User: What surface does this minibinder cover on its target, a YokE-like PH domain-containing protein?

Target: MSYTLNEIKEQMEQVGIKDLFGTRREVKQLPDIINDDEVIVYGCSGLNDGNTVLCILTNKRILMLDKGLLYGIKSTEIPLDMVNGVSYSKGLMLGKISITNGATITKLENVNKNDAPIMANAIKEQAEQYKSLLKKDNQPDSPTHHDDLETDQLVNELRKLKPLVDEGIITEDEFQEKKKQLLGI

Starting binder: NEAEIEKMPIHELARQIYLAKMQLGLPLDVPDEDDDEDIEYGGYVDEDTPEEREIIKRELEILMRIYERKKKEAAAAQ

Structure prediction before any mutation:
């Protein structure tokens, strides 16, 4: 079952995505592109090779969605296990993100200067986490893997709990305790 | 610099104008096809100094002048 557009918008709001200039058509395509066992971690808009793109980080990949010349949406992805490095720079108005993926450098330019460090750090953290999960799957003496589906379900459950804290239904301490139980720490 | 700004296509100019207006707290001009009341635009509170804000204002003036001229040229050319 794929996400609805409202579910996508809720994920984006929960993680703090604010700059979607020129990419609303791409956002409307995300329900067809984001798997139901995948969650959005962050996102921003910018220029890739001179084209406005929506850049979405999930727990599995970096997606760049671009309007095609003829009403289509062109999507490309960088799987997180292919990310070798991420750097950013920012000036007074604009930021840049450079992603090293294999032998390629992918650049996202004209990013909001506040988004550049946030997105770059989120990519770095998610790529490290994803590679750690892959090492556990490739090492038979490490039986502590939770399936990617279970991980996605845990992230979704944590996101459902945040409104309960905001509404005062549960305390922050109760939220942290449930979070520890769900993450197995 | 104006020479680099002059080379920019109209959509890149529009994006830089949008970002500059967001940083200065000015009203944002959102294209109609991107105007969706269910999707929020902007929202950052910028921590720029007054001197930085003046630089951004000067750059915005240049961006808008070139943007409007290119729009007139595109409209005249059809």

Reply: It covers a loop around target Phe21, a basic helix carrying Arg24, Arg25 and Lys28, and a hydrophobic loop from Leu92 to Leu94 beside Lys113. The binder uses its second helix, a long acidic loop and part of its third helix. All structures and outcomes here are computed predictions rather than measurements.

User: Each variant is compared with the reference, the best design so far. What does the binder substitution P31E do?

Reply: P31E is predicted to be tolerated, ranking about level with the start, which remains the reference. The loop proline rests against target Phe21. Glutamate hardly reaches that ring, but binder Ala14, Val30 and Asp32 now meet it, which may compensate.

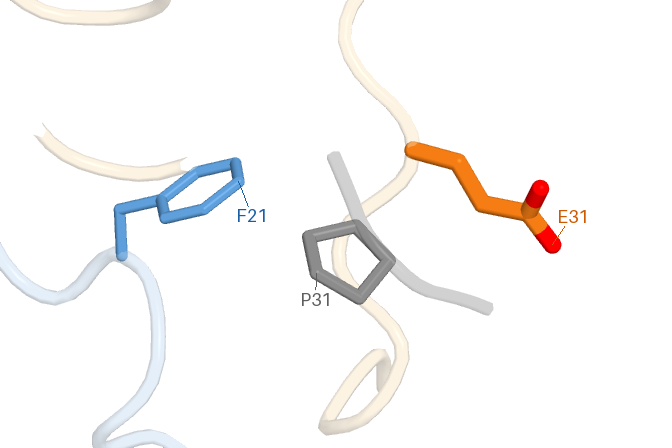
P31E near target Phe21, with the old side chain gray, the new one orange and target residues blue. Each close-up shows one of several predicted models, with close polar atoms joined by dashes; the text counts only contacts that most of the models share.

User: And Q23A together with P31E?

Reply: This variant ranks far better and becomes the reference, carrying both substitutions forward. Gln23, in the binder's second helix, lies against target Lys113, whereas alanine only grazes it. Since P31E alone changes little, Q23A probably accounts for the gain, perhaps because a small side chain lets the helix settle more comfortably.

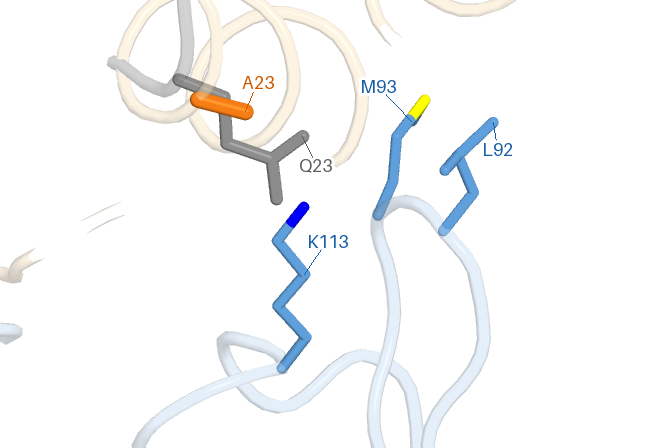
Q23A beside target Leu92, Met93 and Lys113.

User: What about D34W with G42Q, both in the long loop?

Reply: Predicted binding is weaker. Tryptophan still touches target Arg24 and Arg25 but loses the aspartate's salt bridge to Arg25. Glutamine leans on target Lys18 without the backbone hydrogen bond that glycine makes there. Either loss could matter, and this pair cannot separate them.

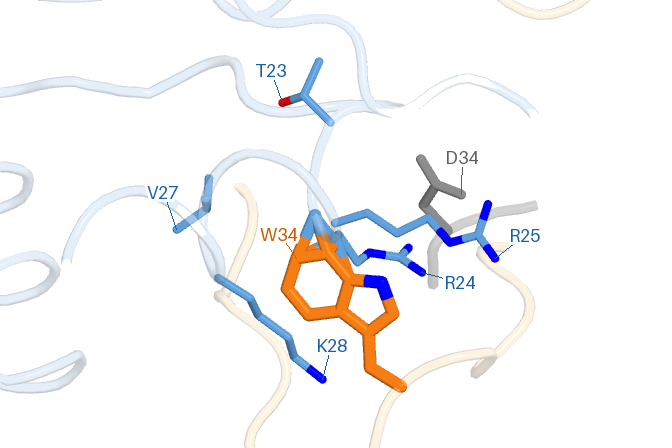
D34W near target Arg24, Arg25 and Lys28, with the old binder laid onto the new pose.

User: How do A23L and L63I fare?

Reply: They rank worse than the reference. Binder Leu23 reaches target Met93 and Lys113, while position 63, in the third helix, only brushes Met93 with either side chain. Elsewhere, binder Tyr44 loses its hold on target Asp115. Extra bulk at 23 may shift the binder, though neither substitution is isolated.

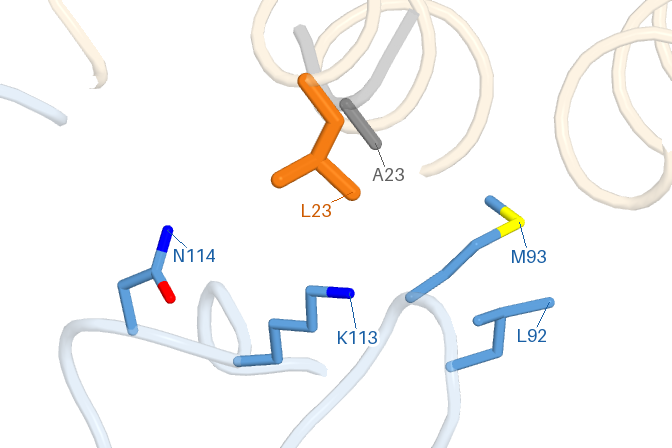
A23L among target Leu92, Met93, Lys113 and Asn114.

User: What happens with R15I and L19E in the second helix?

Reply: The pair is predicted to be severely damaging. In the reference, binder Arg15 forms a salt bridge with target Asp19 and hydrogen bonds to the backbone of Ser45 and Asn110, while binder Leu19 touches target Asn112. The variant cannot be placed reliably, so its contacts are unknown, although an isoleucine side chain cannot supply those polar bonds.

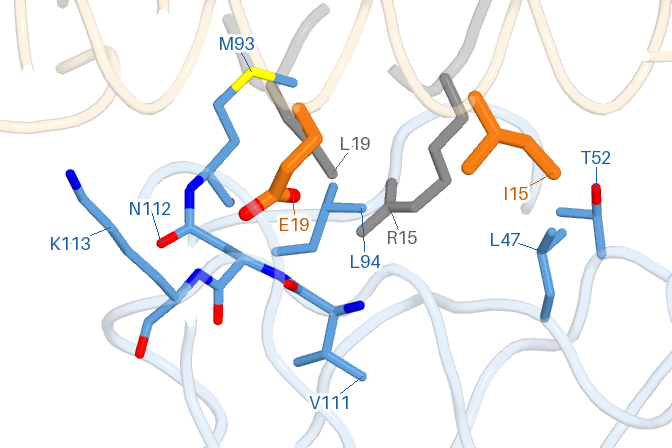
R15I and L19E laid onto the earlier design's pose, near target Leu47, Leu94 and Asn112.

User: What does D48Y do?

Reply: D48Y is predicted to be advantageous and joins the reference. The loop aspartate offers a salt bridge to target Lys113. Tyrosine hydrogen bonds to that lysine instead and lies against both it and target Leu92. A ring with a polar tip plausibly suits this border between hydrophobic and charged surface.

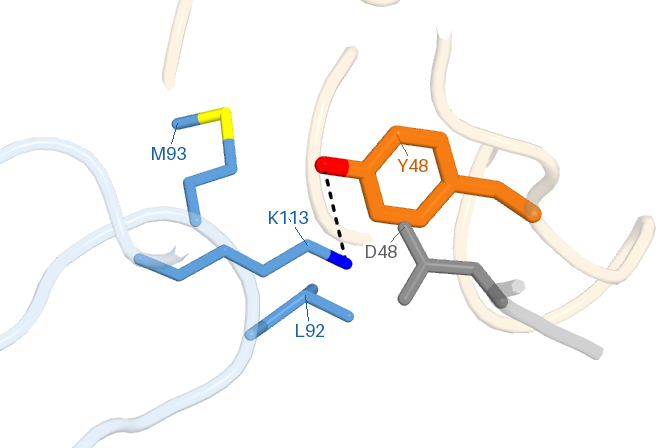
D48Y beside target Leu92, Met93 and Lys113.

User: And R15A on its own?

Reply: It is predicted to bind more weakly. Alanine keeps contact with target Phe21 but gives up the salt bridge to Asp19, the contact with Ser45 and the bond to the Asn110 backbone. That suggests the binder's arginine contributes through its reach and its charged, hydrogen-bonding end.

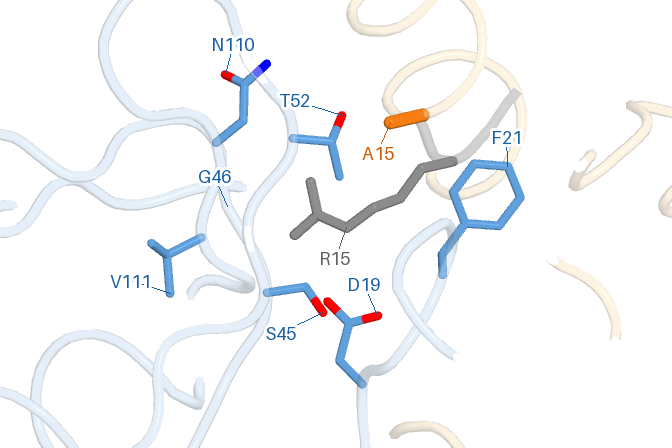
R15A with target Asp19, Phe21, Ser45 and Asn110.

User: How about A23W combined with Y44N?

Reply: That variant ranks far worse. Binder Tyr44, in the loop, spans target Lys18, Asp19, Asn112 and Asn114 and hydrogen bonds to Asp115, whereas asparagine manages only a bond to Lys18. Tryptophan presses against target Met93 and Asn112, and binder Ala20 loses Met93. Crowding at one site and lost coverage at the other may both contribute.

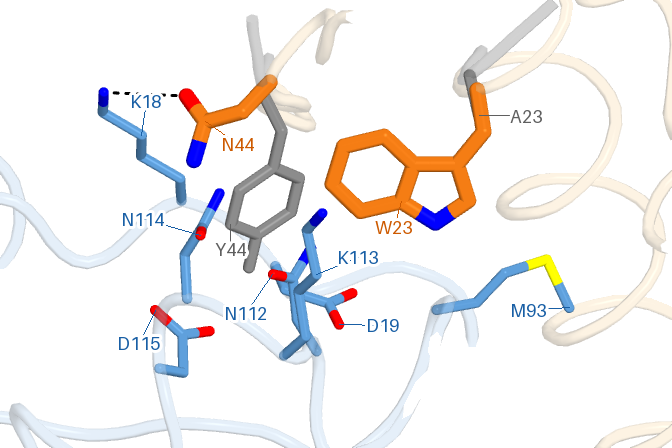
Y44N and A23W near target Lys18, Met93, Asn112 and Asp115.

User: What is the result of Y48R?

Reply: Y48R is predicted to bind worse. Arginine hydrogen bonds to the backbone of target Leu92, but the ring's packing against Leu92 and Lys113 disappears. It also brings a positive charge close to that lysine, which is probably unfavorable.

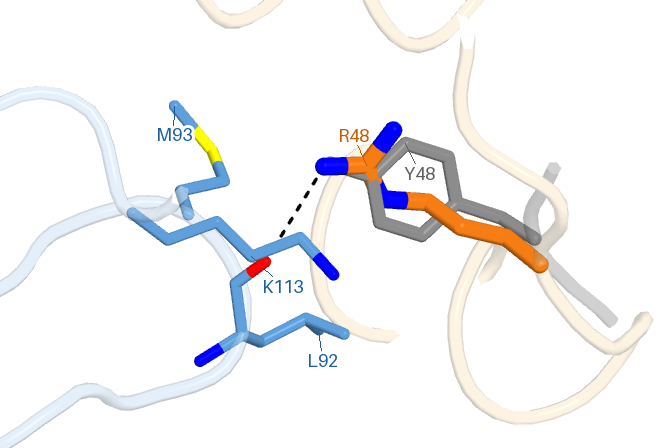
Y48R next to target Leu92, Met93 and Lys113.

User: And Q16R, in the second helix?

Reply: Predicted binding is stronger, so Q16R is carried forward. Glutamine touches target Leu94 and Asn110, and arginine only Leu94, so its own contacts do not explain the gain. Small shifts nearby may help: binder His11 bonds to the backbone of target Gly50, and binder Arg15 and Leu19 settle against target Asn110 and Asn112, respectively.

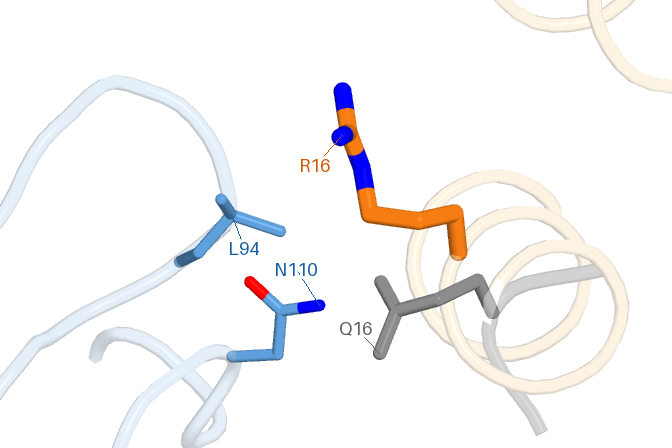
Q16R with target Leu94 and Asn110.

User: What do Y18D and A23F do together?

Reply: They are predicted to bind far more weakly. Tyr18, in the binder's second helix, covers target Asp19 and Phe21, while aspartate keeps only Phe21. Phenylalanine extends beyond target Met93 to Asn112 and Lys113, and binder Arg15 loses its salt bridge. An acid near target Asp19, bulk at binder position 23, or both could be responsible.

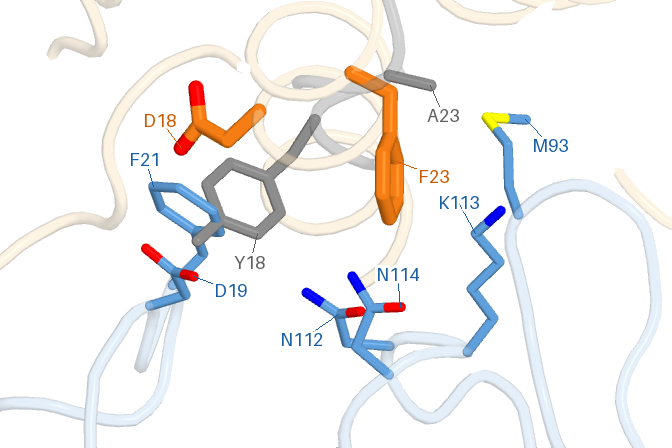
A23F and Y18D near target Asp19, Phe21, Met93, Asn112 and Lys113.

User: How does E37D compare?

Reply: It ranks about the same, and the reference keeps Glu37. This loop glutamate forms salt bridges with target Arg25 and Lys28 and contacts Arg24, whereas the shorter aspartate merely skims Arg24. Binder Asp34 gains a salt bridge to that arginine, so neighboring acids may cover the loss.

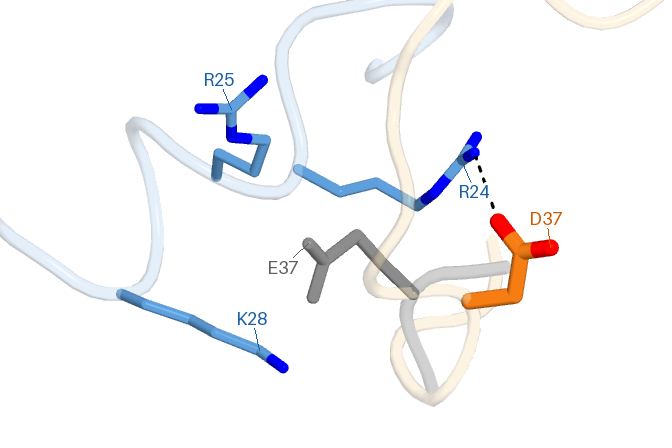
E37D facing target Arg24, Arg25 and Lys28.

User: What about L19R?

Reply: L19R is predicted to be damaging. Arginine retains the leucine's contacts with target Leu94 and Asn112, adding a bond to the Asn110 backbone and a salt bridge to target Asp19. However, binder Arg15 loses its own bridge to that aspartate. The arginines may be competing for the same partner.

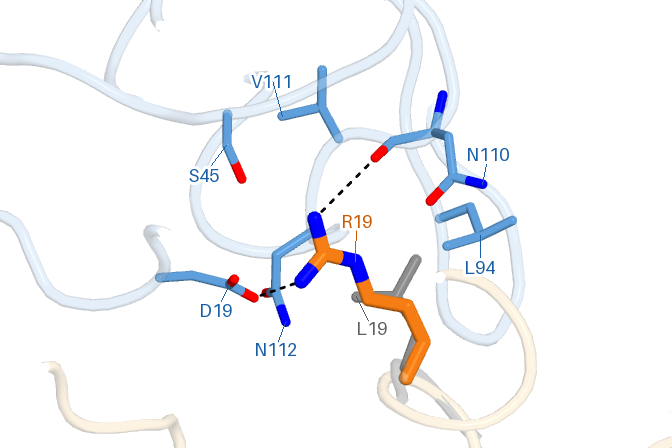
L19R among target Asp19, Leu94, Asn110 and Asn112.

User: And Y48E?

Reply: This substitution ranks worse. Glutamate makes a salt bridge with target Lys113, as the starting aspartate does, but gives up the tyrosine's packing and its bond to the backbone of target Leu92. With aspartate, glutamate and arginine all behind tyrosine, the ring seems more useful here than either charge.

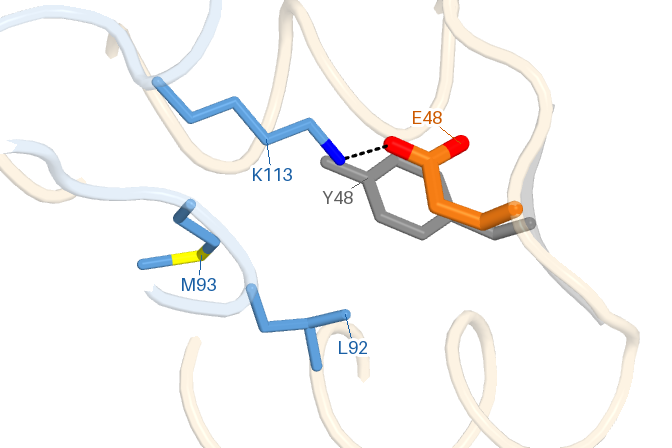
Y48E alongside target Leu92, Met93 and Lys113.

User: What does Y44S do?

Reply: Predicted binding is weaker with Y44S. The tyrosine nestles among target Lys18, Asn112, Asn114 and Asp115, hydrogen bonding to Tyr42 and Asp115. Serine scarcely reaches Asn114. It also has a hydroxyl, but is apparently too short to fill the site or reach those partners.

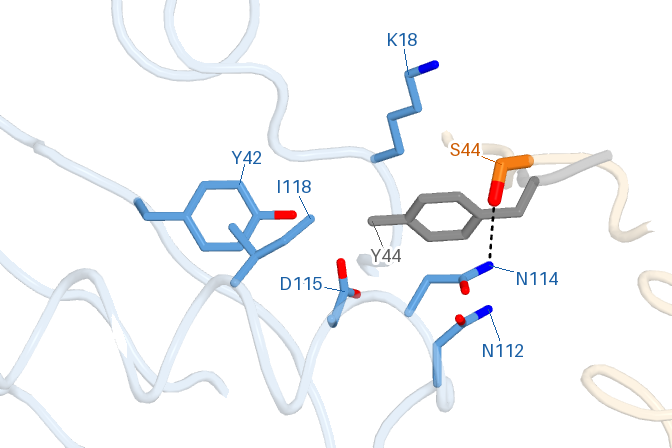
Y44S with target Lys18, Tyr42, Asn114 and Asp115.

User: How does D34W fare alone?

Reply: It is predicted to bind worse. In the current reference, binder Asp34 hydrogen bonds to the target backbone from Thr23 to Arg25 and forms salt bridges with Arg25 and Lys67. Tryptophan trades these for packing against target Lys9, Arg24 and Val27, and binder Asp32 loses target Phe21 and Gly22. A small acid probably suits the start of this basic helix, where backbone amides are exposed.

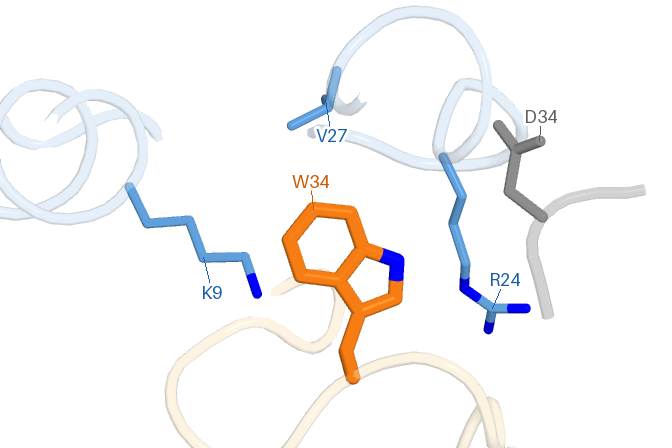
D34W near target Lys9, Arg24 and Val27, with the old binder laid onto the new pose.

User: Which design ranks best overall?

Reply: The one carrying Q16R, Q23A, P31E and D48Y ranks far better than the start, and its interface is predicted with confidence.

Its sequence: NEAEIEKMPIHELARRIYLAKMALGLPLDVEDEDDDEDIEYGGYVDEYTPEEREIIKRELEILMRIYERKKKEAAAAQ

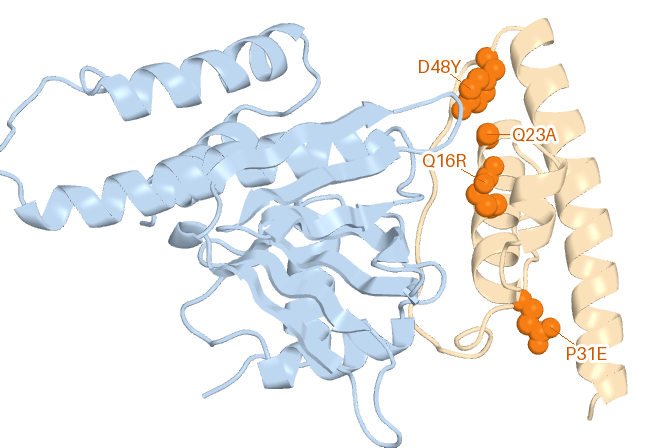
The whole final complex, with the target pale blue, the binder pale orange and side chains that differ from the start as orange spheres.

User: What does this target want from a binder?

Reply: On the binder's second helix, the predictions favor Arg15 reaching target Asp19 and nearby backbone, arginine over glutamine at 16, and leucine over arginine at 19. They favor a small residue at 23, beside target Met93, although the bulky hydrophobic replacements there all come with a second substitution.

In the binder's loop, they favor Asp34 against the target's basic helix and tyrosines at 44 and 48, which combine packing with hydrogen bonds. Binder positions 31 and 37 tolerate the alternatives tried. The third helix's Ile55 and Ile56 cover target Leu92, but no variant tests them.

The predictions argue against shortening binder Arg15 or Tyr44, putting tryptophan at 34, or exchanging Tyr48 for a charged residue, and less certainly against bulk at 23 or an acid at 18.